# Antibody substitutions against Immunity protein 22

The target is Immunity protein 22 from Janthinobacterium: MAGSQSIVHVFACSGRFASWEALQAFLAPTYTADGDAVPSAFFLETGLTQYEPACLESAMLAAPAPLAQLLDGVSYGDSWLARAGADADAQGVLADTSVCVFAPNQLAHPQRSSLHYVGSYAYVIA

The starting antibody Fv, numbered sequentially along each chain, is: VH: QVQLQESGPGLVKPSQTLSLTCSFSGFSFVGNWLKIGWIRQPSGKGLEWLAYITGSGSTVYNPSLKSRLTISKDTSKNQVSLKITSVTAADTAVYFCARIAVILFNYWGQGTLVTVSS VL: DIQMTQSTSSLSASVGDRVTITCRASQRIDDYLAWYQQKPGKAVKLLIVYASNLASGVPSRFSGSGSGTDYTLTISSLQQEDFATYFCQQLYSTPWTFGQGTKLEIK

The predicted pose of the binder on its target:
């Protein structure tokens, strides 16, 4: 119950990104010459309050699939992917793209994303 | 059985390029899920993270060393490589590779010593 | 860059002792901290994640605590196999940085 700050936020979409590079441009900040970060569209729409690129895992397939297939092998998936997959199936999601946001990254307004927000899930490290 | 093993030259002369290889087994290294990173430890000093690469080929480098580092992968050989150019005595260290799940270094190799000496 | 400081580089203790190792971050890291155990010739072992969560397979005598900038690893009853070097690492942002280590030696 207490002590778990390990929450993954799961997003999905289909037919939106033409390439891996297009997806990364939507997700990742850019930097000024002085090294200051410029927030990405994803940062702005979800209210990301701190960014660690290692904590943002994404997947793309050539064709839409159930979420559980798209995210096969995702970090710590044994503890959360079945629940996320069931939710996505109940929501009617077939996706060619998914984004998973792990701690310590936090999202103030995940529901405001232009990506479909599947949900958030506690995960077990180990 | 997740396993990682480092190999390197043992001895490198100053100004040369240091090349290291991490051979891994027991997991699939595709997509953006897992990372393989390099960490070094100079004698009697703390650990320093150097870089990581994902199965999709995305790379992140420690900014203090970025101009001298190149990390790459050969998925068909289950290998990740690190190169450090223009080495000096300050690059003498034990070099570790590790599997990183999100941000957690959950499996490490045993390390390989590289000495930079003239 | 976030600097991690372990103020004690070496600490002597006996089997059965309660041992406390401290780690300080140069800015708030909000519990995004890990502890590792290092023994010569062996792979580094993850002990604690997110300041207080015990990693799988780690004995319950290990615990982590702290908040903000100040964190502690505690070994409640020291065993022979616990003599090692212990490192903290901040998980908040790259570059990921480690403390310089605390070597726990037999008294």

Every structure and binding outcome here comes from prediction, and nothing has been measured.

## Round 1: VL Y50L

VL Tyr50, in CDR-L2, rests against target Ile125. What happens when leucine takes its place?

The variant is inferior to the starting design by the score. It has no reliable predicted pose, so its contacts are unknown. Leucine is still hydrophobic, which suggests that the breadth or reach of the ring matters here.

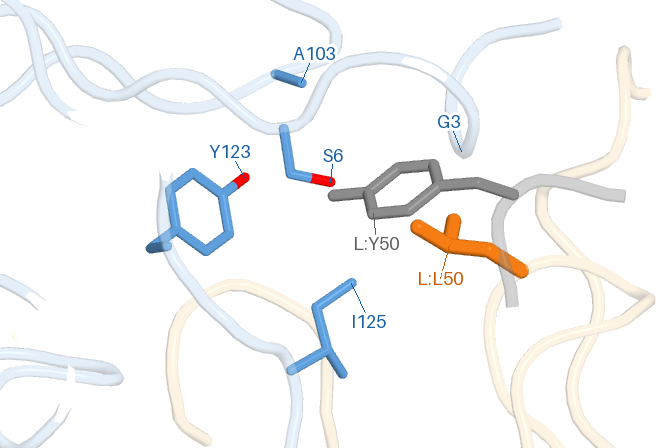
VL Y50L is shown near target Ala103, Tyr123 and Ile125, with the old side chain gray, the new one orange and target residues blue. Here and below, any dashes link polar atoms that lie close in one sampled model; the description keeps to bonds found in a majority of the models.

## Round 2: VH V102I

In CDR-H3, VH Val102 packs against target Cys55, Tyr76 and Phe102. How does isoleucine, one carbon larger, fare?

By the score it is far inferior, and the antibody can no longer be placed on the target with confidence. Since the chemistry hardly changes, lack of room is the likely cause.

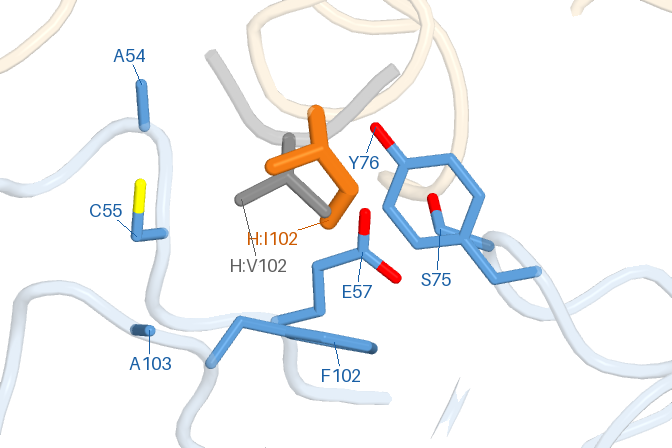
VH V102I appears with target Cys55, Tyr76 and Phe102.

## Round 3: VH Y52R and VH S58M

In CDR-H2, VH Tyr52 lies against target Ala54 and hydrogen-bonds to its backbone, while VH Ser58 grazes target Trp20. What follows when they become arginine and methionine?

The pair is far inferior by the score and yields no dependable pose. A flexible, charged arginine may be a poor stand-in for the ring at target Ala54, though the methionine could share the blame.

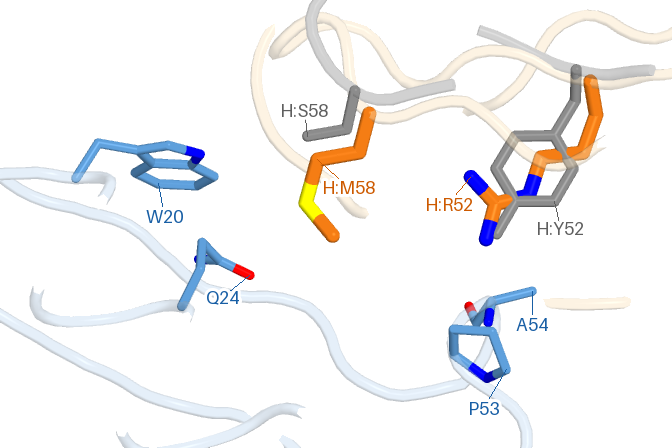
VH Y52R and S58M are laid onto the earlier design's pose, near target Trp20 and Ala54.

## Round 4: VH V102G and VH I103K

VH Val102 meets target Cys55, Tyr76 and Phe102, and its neighbor VH Ile103 brushes target Ala54, Cys55, Ala103 and Pro104. Does a glycine followed by a lysine suit this stretch of CDR-H3?

This variant is far inferior by the score, with no settled placement. Glycine removes a packing side chain and loosens the backbone, while lysine brings charge to a mostly nonpolar patch. Either could account for the result.

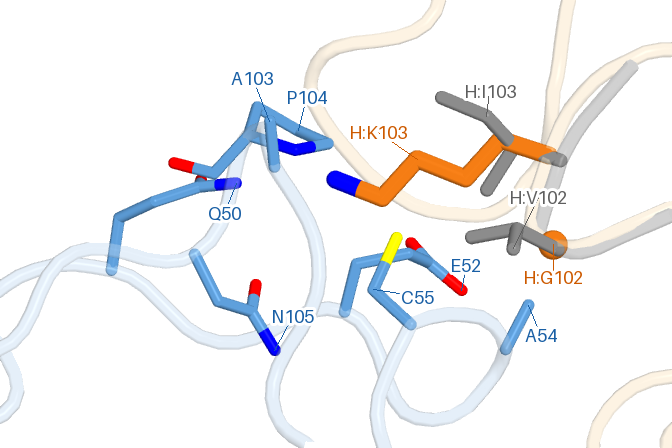
VH V102G and I103K are overlaid on the earlier design's pose, beside target Ala54, Cys55, Ala103 and Pro104.

## Round 5: VL Y32R

VL Tyr32, in CDR-L1, covers target Ala103 and Pro104. How does arginine compare?

Arginine is inferior by the score, and the predicted pose is uncertain. Aromatic rings often pack well against proline, and these two target side chains offer no partner for a positive charge, which may explain the drop.

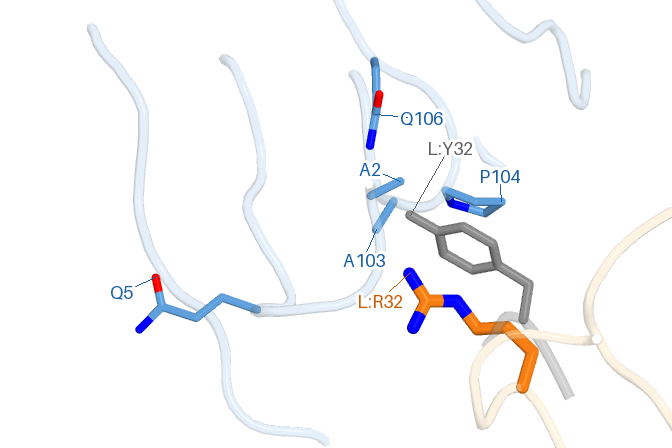
VL Y32R is drawn with target Ala103, Pro104 and Gln106.

## Round 6: VH L104W

VH Leu104, in CDR-H3, makes only glancing contact with target Tyr76 and Ile125. What does the much larger tryptophan do here?

It gives a design that is inferior by the score. No trustworthy pose emerges, but the bulky ring plausibly fits poorly or shifts the loop.

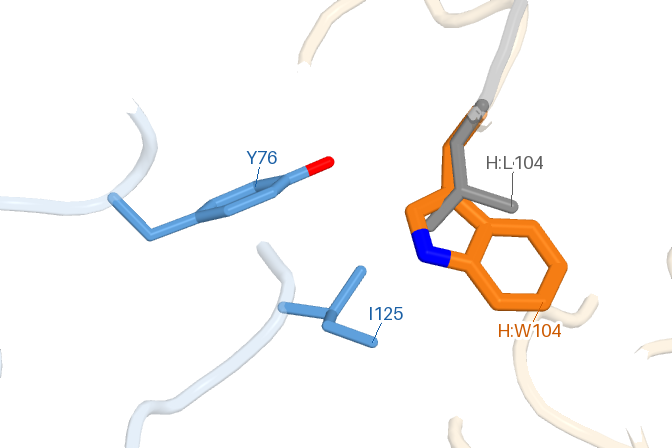
VH L104W is shown beside target Tyr76 and Ile125.

## Round 7: VH V102P and VL Y32A

VH Val102 sits against target Cys55, Tyr76 and Phe102, and VL Tyr32 against target Ala103 and Pro104. What comes of proline at the first position and alanine at the second?

The result is far inferior by the score, so the starting design remains the running best. The prediction settles on no clear arrangement. Proline may distort CDR-H3 and alanine gives up the ring's packing surface, but the two effects cannot be separated.

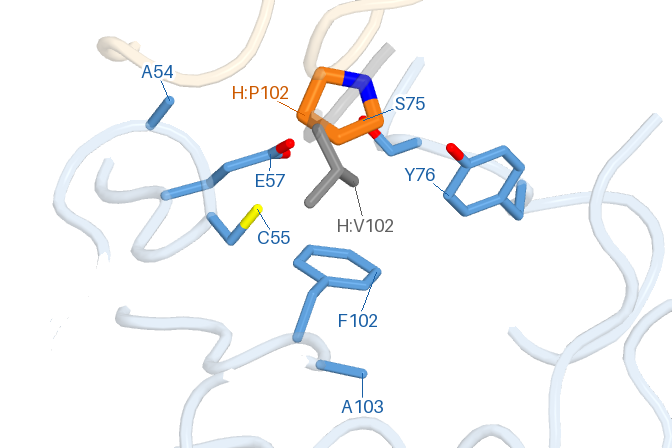
VH V102P is pictured among target Cys55, Ser75, Tyr76 and Phe102.

## Round 8: VH W33Y and VH L34H

In CDR-H1, VH Trp33 packs against target Glu57, Ser58, Ala59, Leu71, Gly73 and Val74. It hydrogen-bonds to the backbone of target Asp72, and its own backbone bonds to target Ser75. VH Leu34 has no consistent target contact. How do tyrosine and histidine fare in their places?

Together they are superior by the score, and both carry forward into the running best. VH Tyr33 keeps those packing partners and the Ser75 bond. It now packs against target Asp72 and hydrogen-bonds to target Ser98 and the Leu70 backbone. VH His34 only skims target Gly73 and Ser75, while VH Asn32 gains a bond to the backbone of target Leu56. The tyrosine hydroxyl may suit the polar groups around this ring, although neither substitution is tested alone.

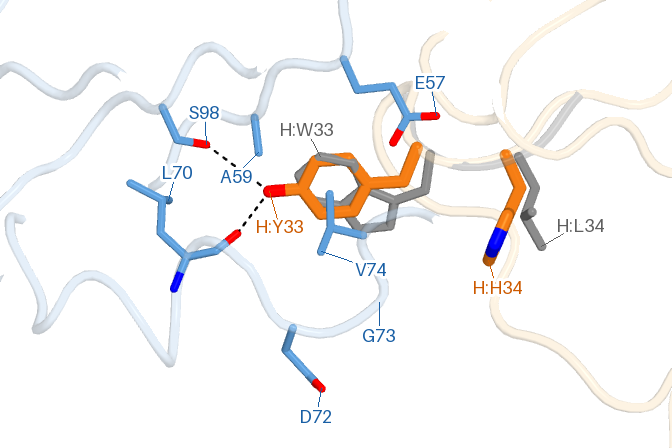
VH W33Y and L34H appear with target Glu57, Leu70, Asp72, Gly73 and Ser98.

## Round 9: VL Y50F and VL S93T

VL Tyr50 leans on target Ile125, and VL Ser93, in CDR-L3, just reaches target Glu52. What is the effect of phenylalanine and threonine at these positions?

By the score the variant is about level with the running best, and neither substitution is kept. VL Phe50 still packs against target Ile125, and VL Thr93 hydrogen-bonds to target Glu52 with no evident net benefit. Taken with Y50L, this suggests that the ring at VL position 50 matters more than its hydroxyl.

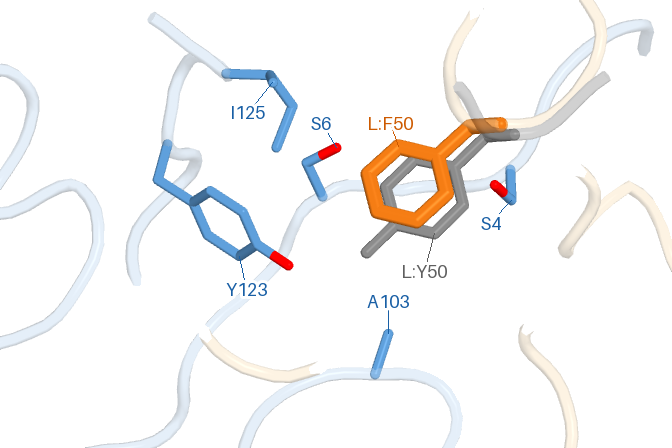
VL Y50F is drawn near target Ala103, Tyr123 and Ile125.

## Round 10: VH V102P and VL Y32A

In the running best, VH Val102 still contacts target Cys55, Tyr76 and Phe102, and VL Tyr32 still contacts target Ala103 and Pro104. How do proline and alanine fare now that CDR-H1 has changed?

Once again the pair is far inferior by the score, without a credible pose. The altered CDR-H1 apparently cannot offset a constrained CDR-H3, a missing VL ring, or both.

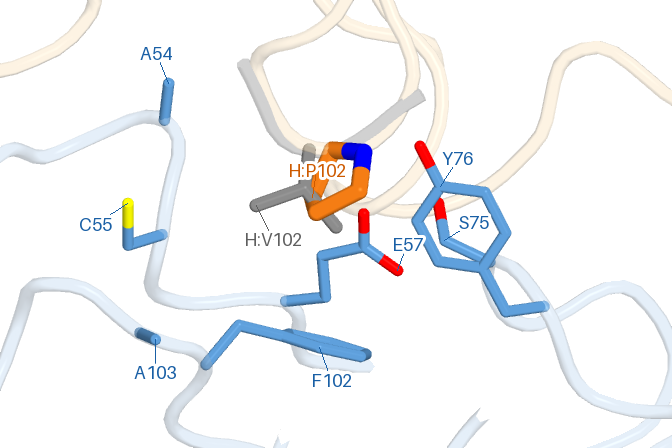
VH V102P is laid onto the earlier design's pose, among target Cys55, Tyr76 and Phe102.

## Round 11: VH L104F

VH Leu104 now packs against target Ile125. What changes with phenylalanine?

The design is inferior by the score. VH Phe104 keeps the contact with target Ile125, and VH Ile103 gains packing against target Cys55, so the contacts do not explain the loss. Alongside L104W, it hints that this position disfavors aromatic bulk.

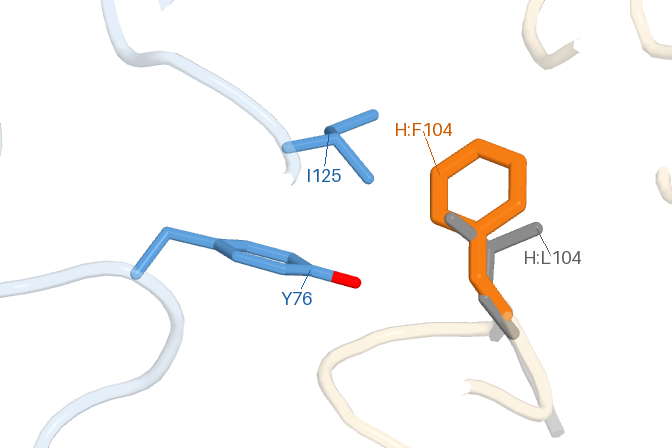
VH L104F is shown with target Tyr76 and Ile125.

## Round 12: VH N32H and VH K35F

In CDR-H1, VH Asn32 touches target Trp20, Glu57 and Ser58 and hydrogen-bonds to the target backbone at Leu56 and Ser58. VH Lys35 forms a salt bridge with target Glu57, packs against target Ala54 and bonds to its backbone. What happens with histidine and phenylalanine instead?

By the score this combination is far inferior, and its position on the target is unresolved. Phenylalanine can supply neither the salt bridge nor a side-chain hydrogen bond, a likely cost. The larger histidine may also upset the bonds to the target's strand.

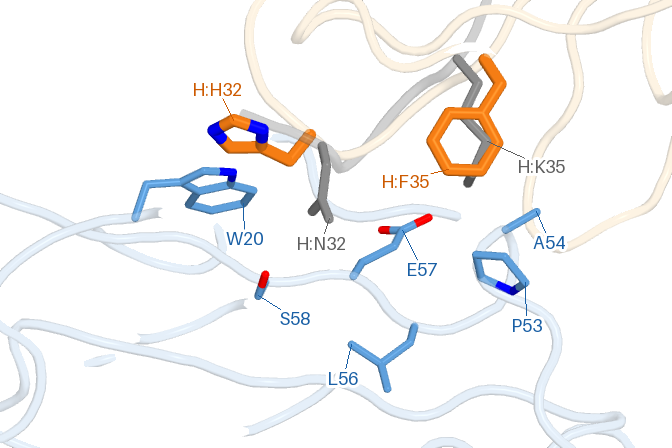
VH N32H and K35F are pictured with target Trp20, Ala54, Leu56, Glu57 and Ser58.

## Round 13: VH S56K and VL N53V

VH Ser56, in CDR-H2, rests on target Trp20, while VL Asn53, in CDR-L2, has no lasting contact with the target. Where do lysine and valine leave the design?

It comes out roughly equal by the score, and the running best stays as it is. VH Lys56 still meets target Trp20, and VL Val53 lightly touches target Gly3 and Ser4. Hydrogen bonds from VH Asn32 to target Leu56 and from VH Tyr33 to target Ser98 disappear. Both substituted positions seem tolerant, and those bonds may not be essential.

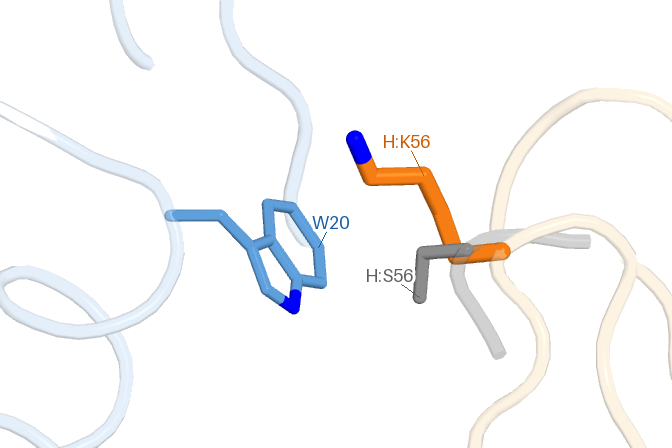
VH S56K is drawn beside target Trp20.

## Round 14: VH H34I and VH V102A

VH His34 skims target Gly73 and Ser75, and VH Val102 packs against target Cys55, Tyr76 and Phe102. How does the design respond to isoleucine at 34 and alanine at 102?

The variant is superior by the score and becomes the running best. VH Ala102 stays against target Tyr76 and uses its backbone to hydrogen-bond to target Ser75, while VH Ile34 only grazes target Gly73. VH Leu104 gains packing against target Tyr76 and Ala126, and VL Asn53 bonds to the backbone of target Ile125. In exchange, VH Tyr33 loses its bond to target Ser75, and VH Ala101 loses its packing and bond with target Tyr76.

A smaller side chain may let CDR-H3 settle differently, which would fit the result for V102I. A contribution from VH Ile34 cannot be excluded.

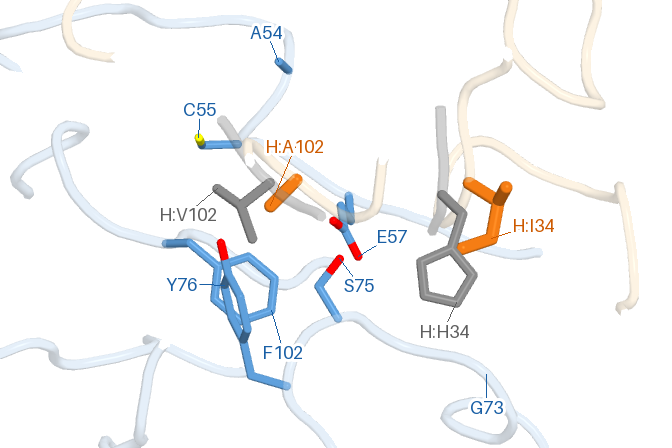
VH V102A and H34I appear with target Cys55, Gly73, Ser75 and Tyr76.

## Round 15: VH L104D and VL Y92R

VH Leu104 lies against target Tyr76 and Ala126, and VL Tyr92, in CDR-L3, hydrogen-bonds to target Gln50. What do aspartate and arginine bring?

They leave the design far inferior by the score. VH Asp104 has only faint contact with target Tyr76, as does VL Arg92 with target Glu52. VH Ile103 picks up packing against target Tyr76, but VL Asn53 loses its bond to target Ile125. A charge probably suits this hydrophobic patch poorly, though losing the VL tyrosine may also count.

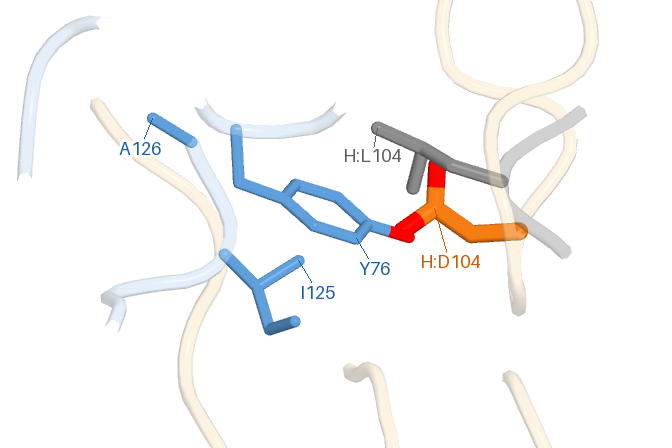
VH L104D is shown near target Tyr76, Ile125 and Ala126.

## Round 16: VH V30W

VH Val30, in CDR-H1, makes no regular contact with the target. What happens when it becomes tryptophan?

By the score the variant is far superior, and the substitution is kept. VH Trp30 packs against target Ala59, Leu61 and Leu70 and hydrogen-bonds to the backbone of target Asp72. VH Ala101 gains packing against target Ser75 and regains its bond to target Tyr76. VH Asn32 packs against target Ser58 but gives up side-chain bonds to the target backbone at Leu56 and Ser58, and VL Asn53 loses its bond to target Ile125. The large ring likely outweighs these losses by covering a hydrophobic patch beyond valine's reach.

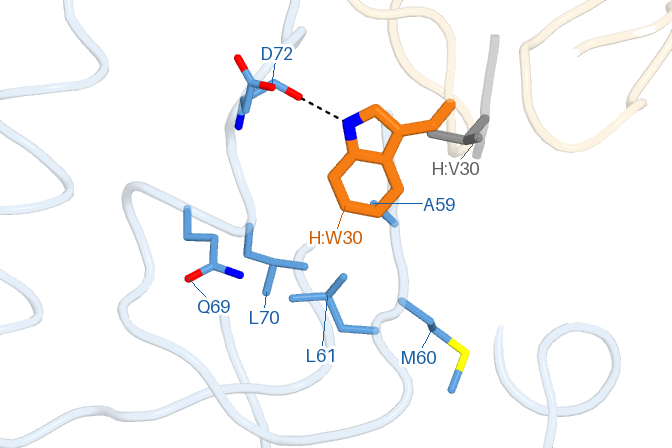
VH V30W is drawn with target Ala59, Leu61, Leu70 and Asp72.

## The design with VH V30W, W33Y, L34I and V102A

The best design overall comes from round 16. It is far superior to the start by the score, and its interface is predicted with confidence.

Its sequence is: VH: QVQLQESGPGLVKPSQTLSLTCSFSGFSFWGNYIKIGWIRQPSGKGLEWLAYITGSGSTVYNPSLKSRLTISKDTSKNQVSLKITSVTAADTAVYFCARIAAILFNYWGQGTLVTVSS VL: DIQMTQSTSSLSASVGDRVTITCRASQRIDDYLAWYQQKPGKAVKLLIVYASNLASGVPSRFSGSGSGTDYTLTISSLQQEDFATYFCQQLYSTPWTFGQGTKLEIK

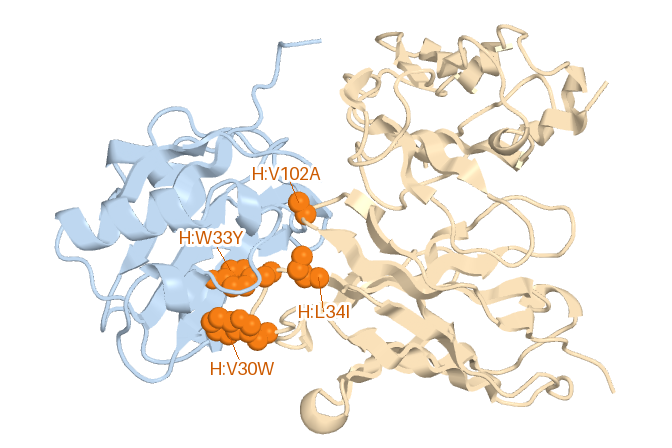
The whole final complex shows the target in pale blue and the binder in pale orange, with side chains that differ from the start as orange spheres.

## What this target wants from a binder

The predictions favor an interface carried mainly by CDR-H1 and CDR-H3. In CDR-H1, they favor tryptophan at VH 30 over target Ala59, Leu61 and Leu70, the only gain traced to a single substitution. They also favor tyrosine at VH 33, where it combines ring packing with hydrogen bonding. VH Asn32 and Lys35 supply polar contacts, including the salt bridge to target Glu57, and replacing them together is strongly disfavored.

In CDR-H3, the predictions favor a small side chain at VH 102, with alanine in the best design, followed by aliphatic VH Ile103 and Leu104. Elsewhere they favor keeping aromatic rings at VL 32 against target Pro104, at VL 50 against target Ile125 and probably at VH 52 against target Ala54. VH 56, VL 53 and VL 93 appear more tolerant.

For predicted binding, the clearest things to avoid are extra bulk at VH 102, aromatic rings at VH 104, and loss of the ring at VL 32 or VL 50. Glycine or proline at VH 102 and charges at VH 103 or 104 also look unfavorable, although that evidence comes only from paired substitutions.